The target is a DUF1835 domain-containing protein from the Enterobacter cloacae complex. Its site is a mostly helical surface, met by helices 4 and 5 of an 84-residue minibinder.

Target sequence: MRHRHIALKGAAEGVIRQAFPLDEVSGFPDTLSLGPLVDIGQPVVLYRRMLWIQSFLRRCGAGDDTASRYDGLAVLLAVLQDADRVTVWVGDHPDEQLMLHALAPYLPTHSTVVSVSRHLRIVDAGTALPEIVRTLDHQGISLDDIWRERLETAWLALTRQRATLYILNDGIMRAADENCLDETILRVLTRSGHYGQDIISQVTTLSGILACREWLLWRIRYLQGNAQQN

Starting binder: MSEIEKIADKLVKTMDEDEEKAYDEFLKDLADAGFGDLAESLGDPKKRKGLIELLKEMKDDPMIVAKFIIDYREIQIYERRKRR

Predicted structure:
Amino acid sequence: MRHRHIALKGAAEGVIRQAFPLDEVSGFPDTLSLGPLVDIGQPVVLYRRMLWIQSFLRRCGAGDDTASRYDGLAVLLAVLQDADRVTVWVGDHPDEQLMLHALAPYLPTHSTVVSVSRHLRIVDAGTALPEIVRTLDHQGISLDDIWRERLETAWLALTRQRATLYILNDGIMRAADENCLDETILRVLTRSGHYGQDIISQVTTLSGILACREWLLWRIRYLQGNAQQN
Amino acid sequence: MSEIEKIADKLVKTMDEDEEKAYDEFLKDLADAGFGDLAESLGDPKKRKGLIELLKEMKDDPMIVAKFIIDYREIQIYERRKRR
């Protein structure tokens, strides 16, 4: 039996590979909470999104790894139909939720979804222990036609907002402006006495908002630069 | 260097002079290299202008151009298998 697991590329993918060393694992290579939302199965619009991401990273002074960022996506879409069993691993983080939404039209009818956040006190699959993940495999929920249609409808509603940043707050995914966390970021930056917590963790705790890590790092640096000018 | 990578590199180097001619030679090079179905799809008159515009935006990095063509082909192959 050919079992394929899908998880967000990076830490989540790594955990799933450790949990299921005999199964096939595909890392989904896109962090969809930043940048314009597109149909990932349409190469032209996917590459226009990639150019937007490249432009953003260059504006931020970050390294340009955009080409390698999308390695494996076309192959992932191609191999989904050949698997006897498909499991999609998600947490509550917007990148993992948007991954599930973007994949919904391409997932075979026998796909299941495991939410690590539903079973563990974590927001993404990359922080789970592999031995615990193995116990969750039988807890998967079938992606039936009703749920698939809800995901596709929600995806279209998000894309029609024509935003380039999406956040999750109190279980609600919504478009946001680039300044949406500025007050919270500035409050954290002016604090003293915090004990080794990183700035992103403190912003998340104070705001209750989950957002793209790369965007947050850029916004923090931007606000640090503006504060120095004053 | 793969045949697609060589064809993409040539397209990038020749687009600035005459983009329509460069694109016609690109489609011919693909067909001559055995990628006739790919060349036919990329040559669709309805898609041609948008494809040329996208490739122009990517031309400063020939590896991204090659990657696009490879990914486009992979999705085309998937859709053919699904239809059968």

Initially, binder helix 4 lies against target Val44, Tyr47, Arg48 and Leu51, while helix 5 crosses target Pro43 and Tyr47 and reaches Gln81. All structures and outcomes here come from computation, not experiment.

## Candidate 1

How does the binder mutation Lys67Val affect the favorability of binding?

Prediction: It drops sharply. Binder Lys67 forms a salt bridge with target Asp71, touches Ala67 and Tyr70, and makes a backbone hydrogen bond to Tyr47. Short, uncharged valine cannot form that bridge, and no reliable binding arrangement emerges.

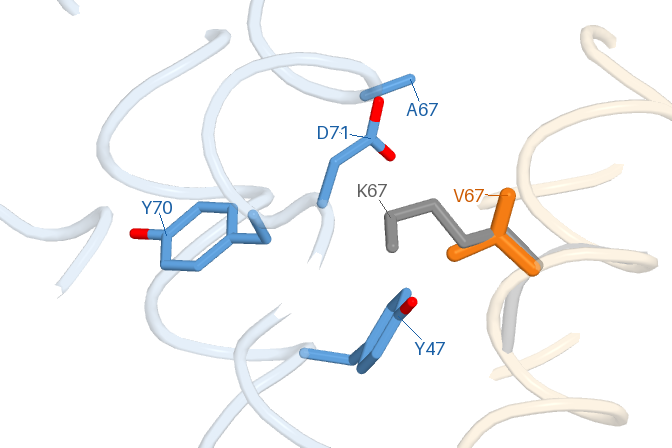
Lys67Val overlaid on the earlier pose, with the old side chain gray, the new orange, and target Tyr47, Ala67, Tyr70 and Asp71 blue. In every panel, a dashed line is a polar contact in that particular model; only those that persist from model to model count as bonds in the text.

## Candidate 2

Should we worry that Asp71Trp might wreck binding?

Prediction: Yes, binding is expected to worsen greatly. Binder Asp71 rests against target Tyr47 and hydrogen-bonds to it. Bulky tryptophan lacks the carboxylate to accept that bond, which may be why the binder's placement becomes uncertain.

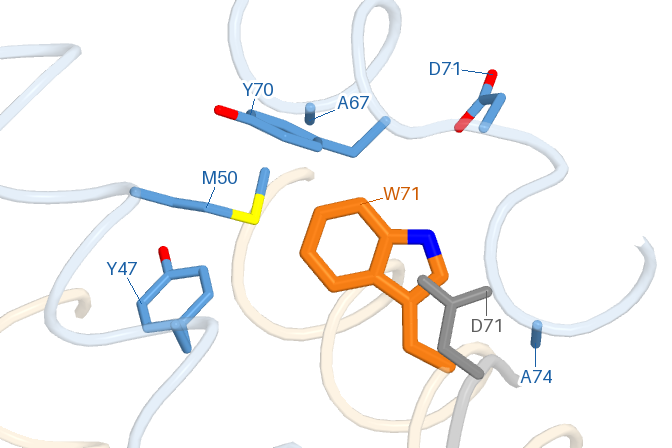
Asp71Trp beside target Tyr47, Met50, Tyr70 and Asp71.

## Candidate 3

Are Ile64Leu, Phe68Val and Ile75Thr together neutral for binding?

Prediction: No, they are highly detrimental. Binder Ile64, Phe68 and Ile75 collectively cover target Pro43, Val44, Tyr47 and Met50. The candidate has no dependable docking position, plausibly because this hydrophobic cover shrinks, though no mutation can be singled out.

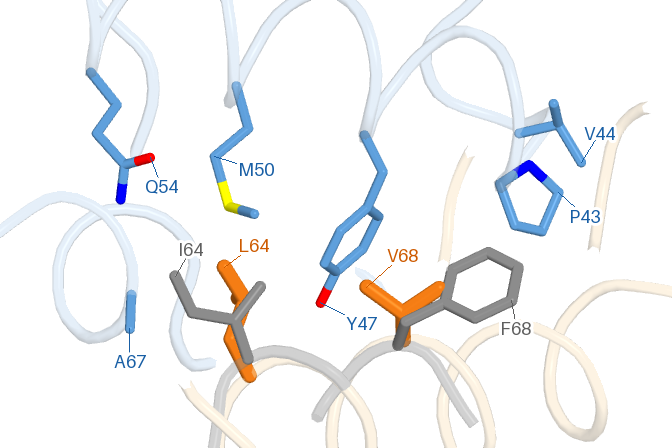
Phe68Val and Ile64Leu overlaid on the earlier pose, near target Pro43, Val44, Tyr47 and Met50.

## Candidate 4

What does Asp71Leu do to the favorability of binding?

Prediction: It falls steeply. Leucine is close to aspartate in size but cannot hydrogen-bond to target Tyr47, and no convincing complex results. This suggests that tryptophan's bulk is not the whole problem at this position.

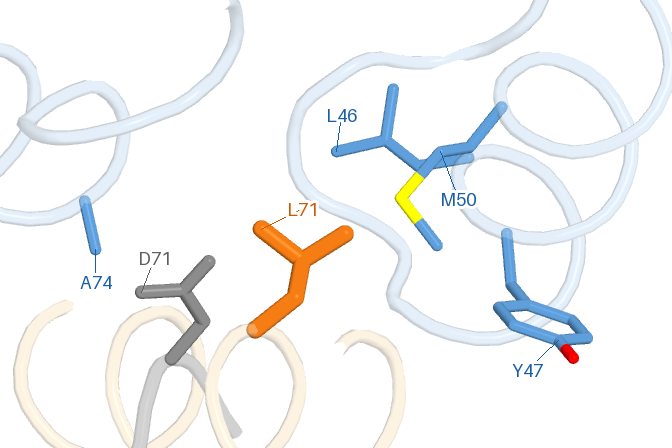
Asp71Leu with target Leu46, Tyr47, Met50 and Ala74.

## Candidate 5

Is there reason to fear that Glu74Lys spoils binding?

Prediction: No, it seems to leave binding alone. Binder Glu74 only grazes target Ala74, whereas lysine lies against Ala74 and Val75, and binder Ile75 also reaches Ala74. The added contacts bring no clear benefit, so the starting design remains the current lead.

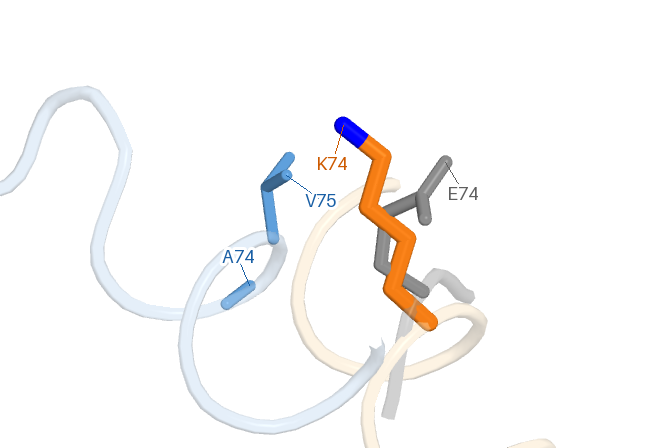
Glu74Lys next to target Ala74 and Val75.

## Candidate 6

Is Tyr78Leu neutral as far as binding goes?

Prediction: No, it is beneficial. Binder Tyr78 touches target Leu77, Ala78 and Gln81, while leucine keeps only Ala78. Binder Ile75 gains target Ala74 and binder Lys82 gains Gln81, although binder Lys67 loses Tyr70. A smaller side chain may let the helix settle more comfortably. This candidate becomes the current lead.

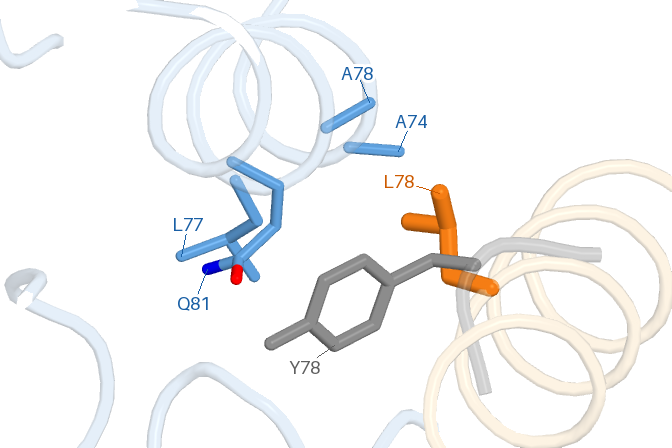
Tyr78Leu among target Ala74, Leu77, Ala78 and Gln81.

## Candidate 7

How does the favorability of binding respond to Met63Glu, Glu74Val and Arg81Lys?

Prediction: It goes up. Binder Val74 meets target Ala74, where glutamate has no lasting contact, and binder Asp71 now touches that alanine too. Binder positions 63 and 81 make no stable contact before or after. Valine plausibly suits the small nonpolar patch, but its effect is not isolated. All three mutations join the current lead.

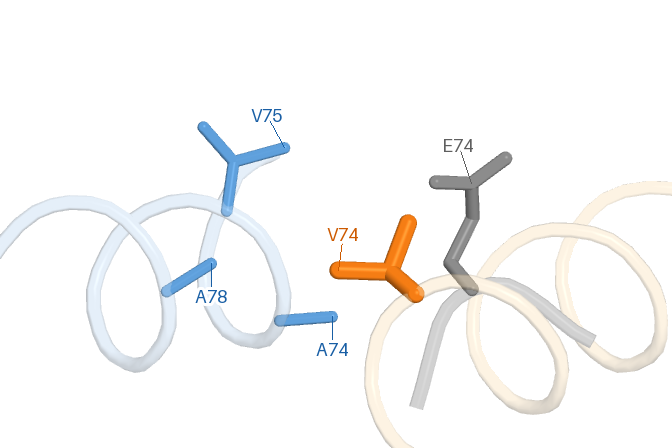
Glu74Val facing target Ala74, Val75 and Ala78.

## Candidate 8

Should we be concerned about combining Glu53Ile, Asp71Glu and Leu78Phe?

Prediction: Yes, binding should be much weaker. Binder Glu71 keeps the hydrogen bond to target Tyr47, but its longer side chain brings negative charge near target Asp71, so repulsion is a likely contributor. Binder Phe78 adds contact with target Gln81, and binder position 53 still only brushes Arg48.

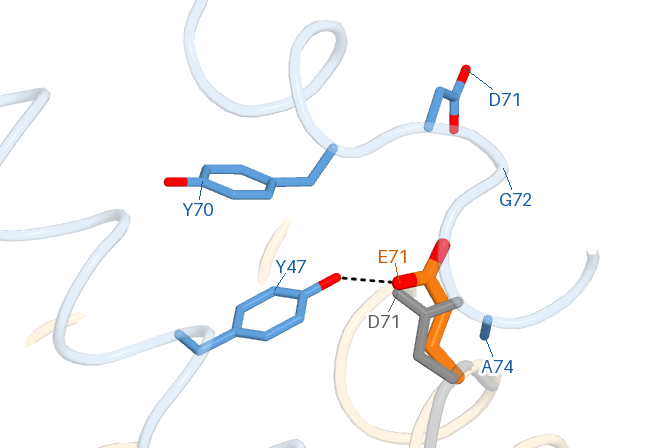
Binder Asp71Glu near target Tyr47, Asp71 and Ala74.

## Candidate 9

Is Lys67Val neutral when made in the current lead?

Prediction: No, it is detrimental. The salt bridge to target Asp71 disappears, and valine scarcely reaches that residue or Tyr47. Binder Met58 gains target Met50, apparently too little to replace the charge pair.

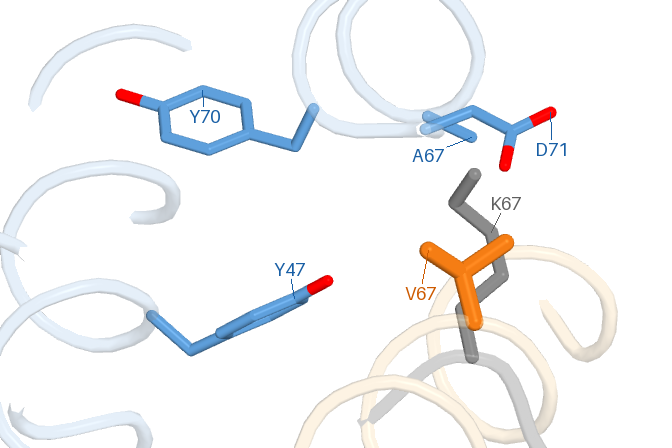
Lys67Val with target Tyr47, Ala67, Tyr70 and Asp71.

## Candidate 10

What happens to the favorability of binding with Asp61Ser, Asp71Leu and Ile75Ser?

Prediction: It goes far down. The binder shifts, and its loop residue Ser61 gains a hydrogen bond to target Gln54. However, binder Leu71 touches target Leu73 and Ala74 without bonding to Tyr47, binder Ser75 loses Ala74, and binder Leu78 loses Ala78. The missing Tyr47 bond probably contributes, as with Asp71Leu alone.

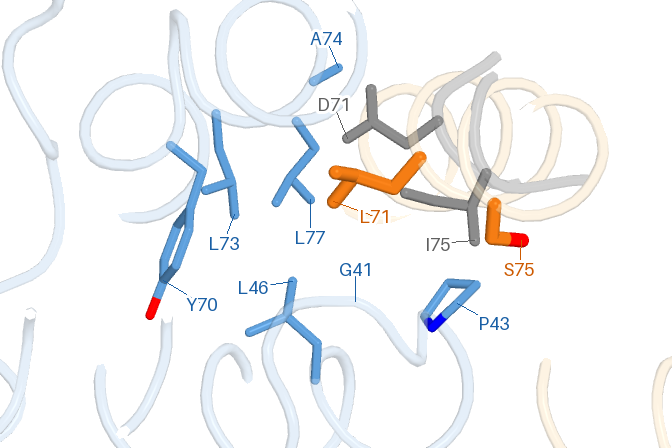
Asp71Leu and Ile75Ser near target Pro43, Leu73 and Ala74.

## Candidate 11

Might Leu51Glu, Ile64Phe and Phe68Tyr harm binding?

Prediction: Yes, binding is expected to worsen. Binder Phe64 adds target Leu51 and Thr66, and binder Tyr68 keeps its packing and adds a backbone hydrogen bond with Tyr47. Binder Lys67 gains target Tyr70 and binder Ile75 gains Gly41, while position 51 still just skims target Val44. These contacts do not explain the decline.

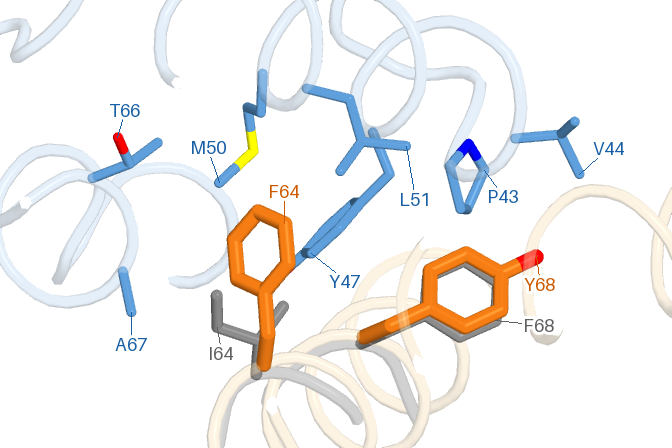
Ile64Phe and Phe68Tyr against target Pro43, Tyr47, Leu51 and Thr66.

## Candidate 12

Do Leu51Ile, Glu53Phe and Ile75Asn add up to a neutral change?

Prediction: No, they are strongly detrimental. Binder Ile51 meets target Val44 more fully, and binder Phe53 loses a faint contact with Arg48. Binder Asn75 keeps target Pro43 but trades Ala74 for a hydrogen bond to the Gly41 backbone. A polar amide may be costly on this nonpolar patch, though the other mutations could contribute.

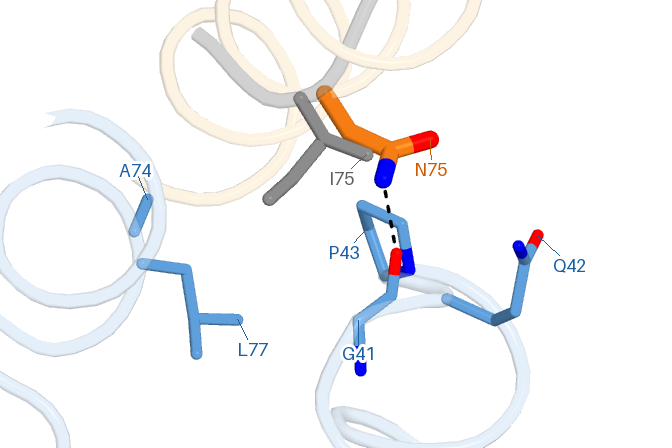
Ile75Asn beside target Gly41, Pro43 and Ala74.

## Candidate 13

How do Leu54Val, Phe68Met and Ile75Ser affect the favorability of binding?

Prediction: It goes down. Binder Val54 no longer reaches target Tyr47, binder Ser75 loses Ala74, and binder Met68 retains phenylalanine's partners. Thinner hydrophobic packing seems to outweigh gains elsewhere, including a hydrogen bond from binder Lys67 to the backbone of target Ala67.

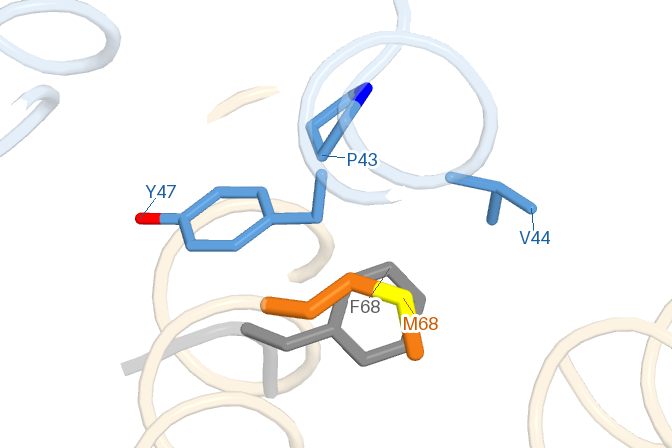
Phe68Met with target Pro43, Val44 and Tyr47.

## Candidate 14

Should Asp71Asn make us worry about binding?

Prediction: Yes, binding is expected to suffer badly. Binder Asp71 touches target Ala74 and hydrogen-bonds to Tyr47, whereas with asparagine the binder cannot be reliably placed. The two side chains have similar shapes, so the charged carboxylate may be the better partner for the tyrosine hydroxyl.

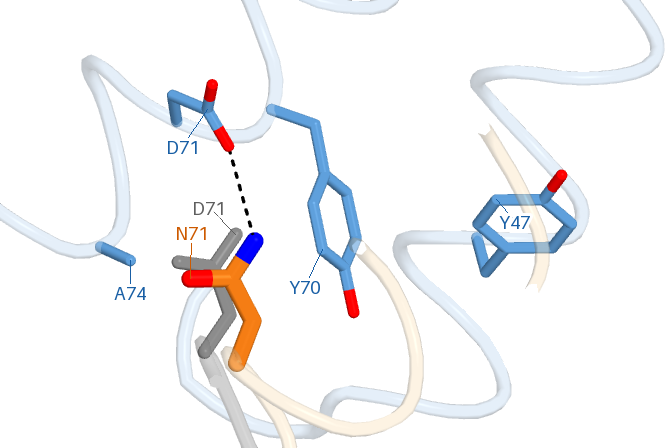
Asp71Asn near target Tyr47, Tyr70, Asp71 and Ala74.

## Candidate 15

Is the combination of Leu54Ile, Phe68Tyr and Glu79Pro neutral?

Prediction: No, it is very damaging. Binder Leu54 and Phe68 both cover target Val44 and Tyr47, while binder Glu79 only skirts Gly41 and Gln42. The candidate yields no trustworthy complex. Proline may disrupt helix 5, but altered packing could also be responsible.

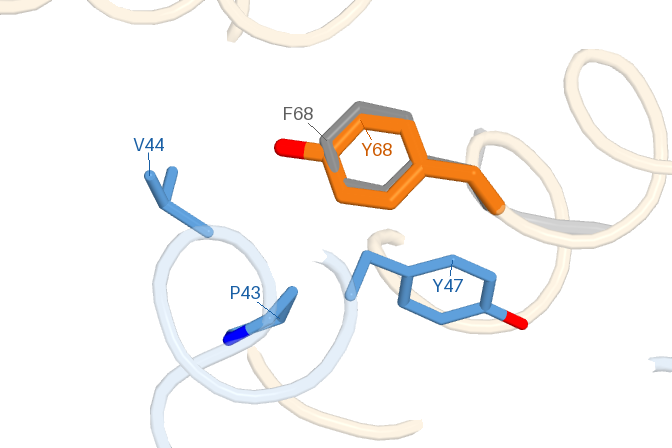
Phe68Tyr beside target Pro43, Val44 and Tyr47.

## Candidate 16

How is the favorability of binding changed by Leu54Ala?

Prediction: It decreases. Binder Leu54 nestles against target Val44, Tyr47 and Arg48, while alanine loses Tyr47 and hardly reaches the others. Binder Glu57 and Met58 also lose target Leu51, and binder Ile64 loses Ala67, suggesting that leucine supports neighboring contacts. A new salt bridge from binder Lys81 to target Asp82 does not compensate.

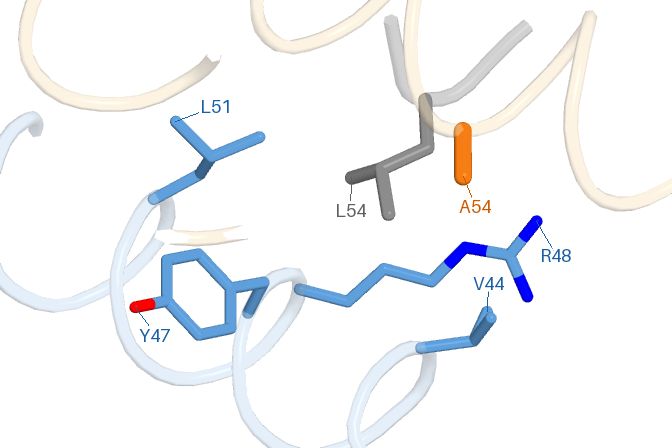
Leu54Ala among target Val44, Tyr47, Arg48 and Leu51.

## What the target wants

The best design overall is candidate 7, carrying Met63Glu, Glu74Val, Tyr78Leu and Arg81Lys. It is predicted to bind better than the start, with a confidently modelled interface.

Final binder: MSEIEKIADKLVKTMDEDEEKAYDEFLKDLADAGFGDLAESLGDPKKRKGLIELLKEMKDDPEIVAKFIIDYRVIQILERKKRR

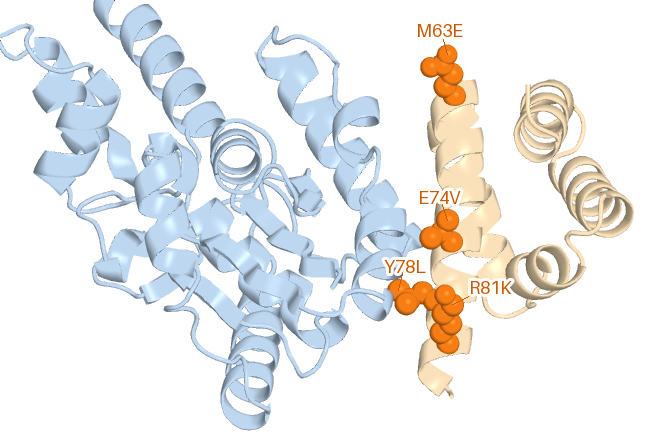
The final complex, with the target pale blue, the binder pale orange and the mutated side chains as orange spheres.

The predictions favor hydrophobic cover around target Tyr47 and its neighbors, supplied by binder Leu54, Met58, Ile64 and Phe68, with binder Tyr72 and Ile75 over target Pro43. They strongly favor aspartate at binder position 71, hydrogen-bonded to target Tyr47, and prefer binder Lys67 paired with target Asp71. Binder Glu57 also pairs with target Arg48, though no candidate tests it. Compact nonpolar residues appear to suit target Ala74, Leu77 and Ala78: leucine at binder position 78 and, less certainly, valine at 74.

The predictions argue against replacing binder Asp71 even with a close relative, putting valine at 67, or shortening Leu54. Combined mutations also cast doubt on polar residues at binder position 75, larger aromatics at 64 and 68, and proline in helix 5. Extra contacts alone do not ensure better predicted binding.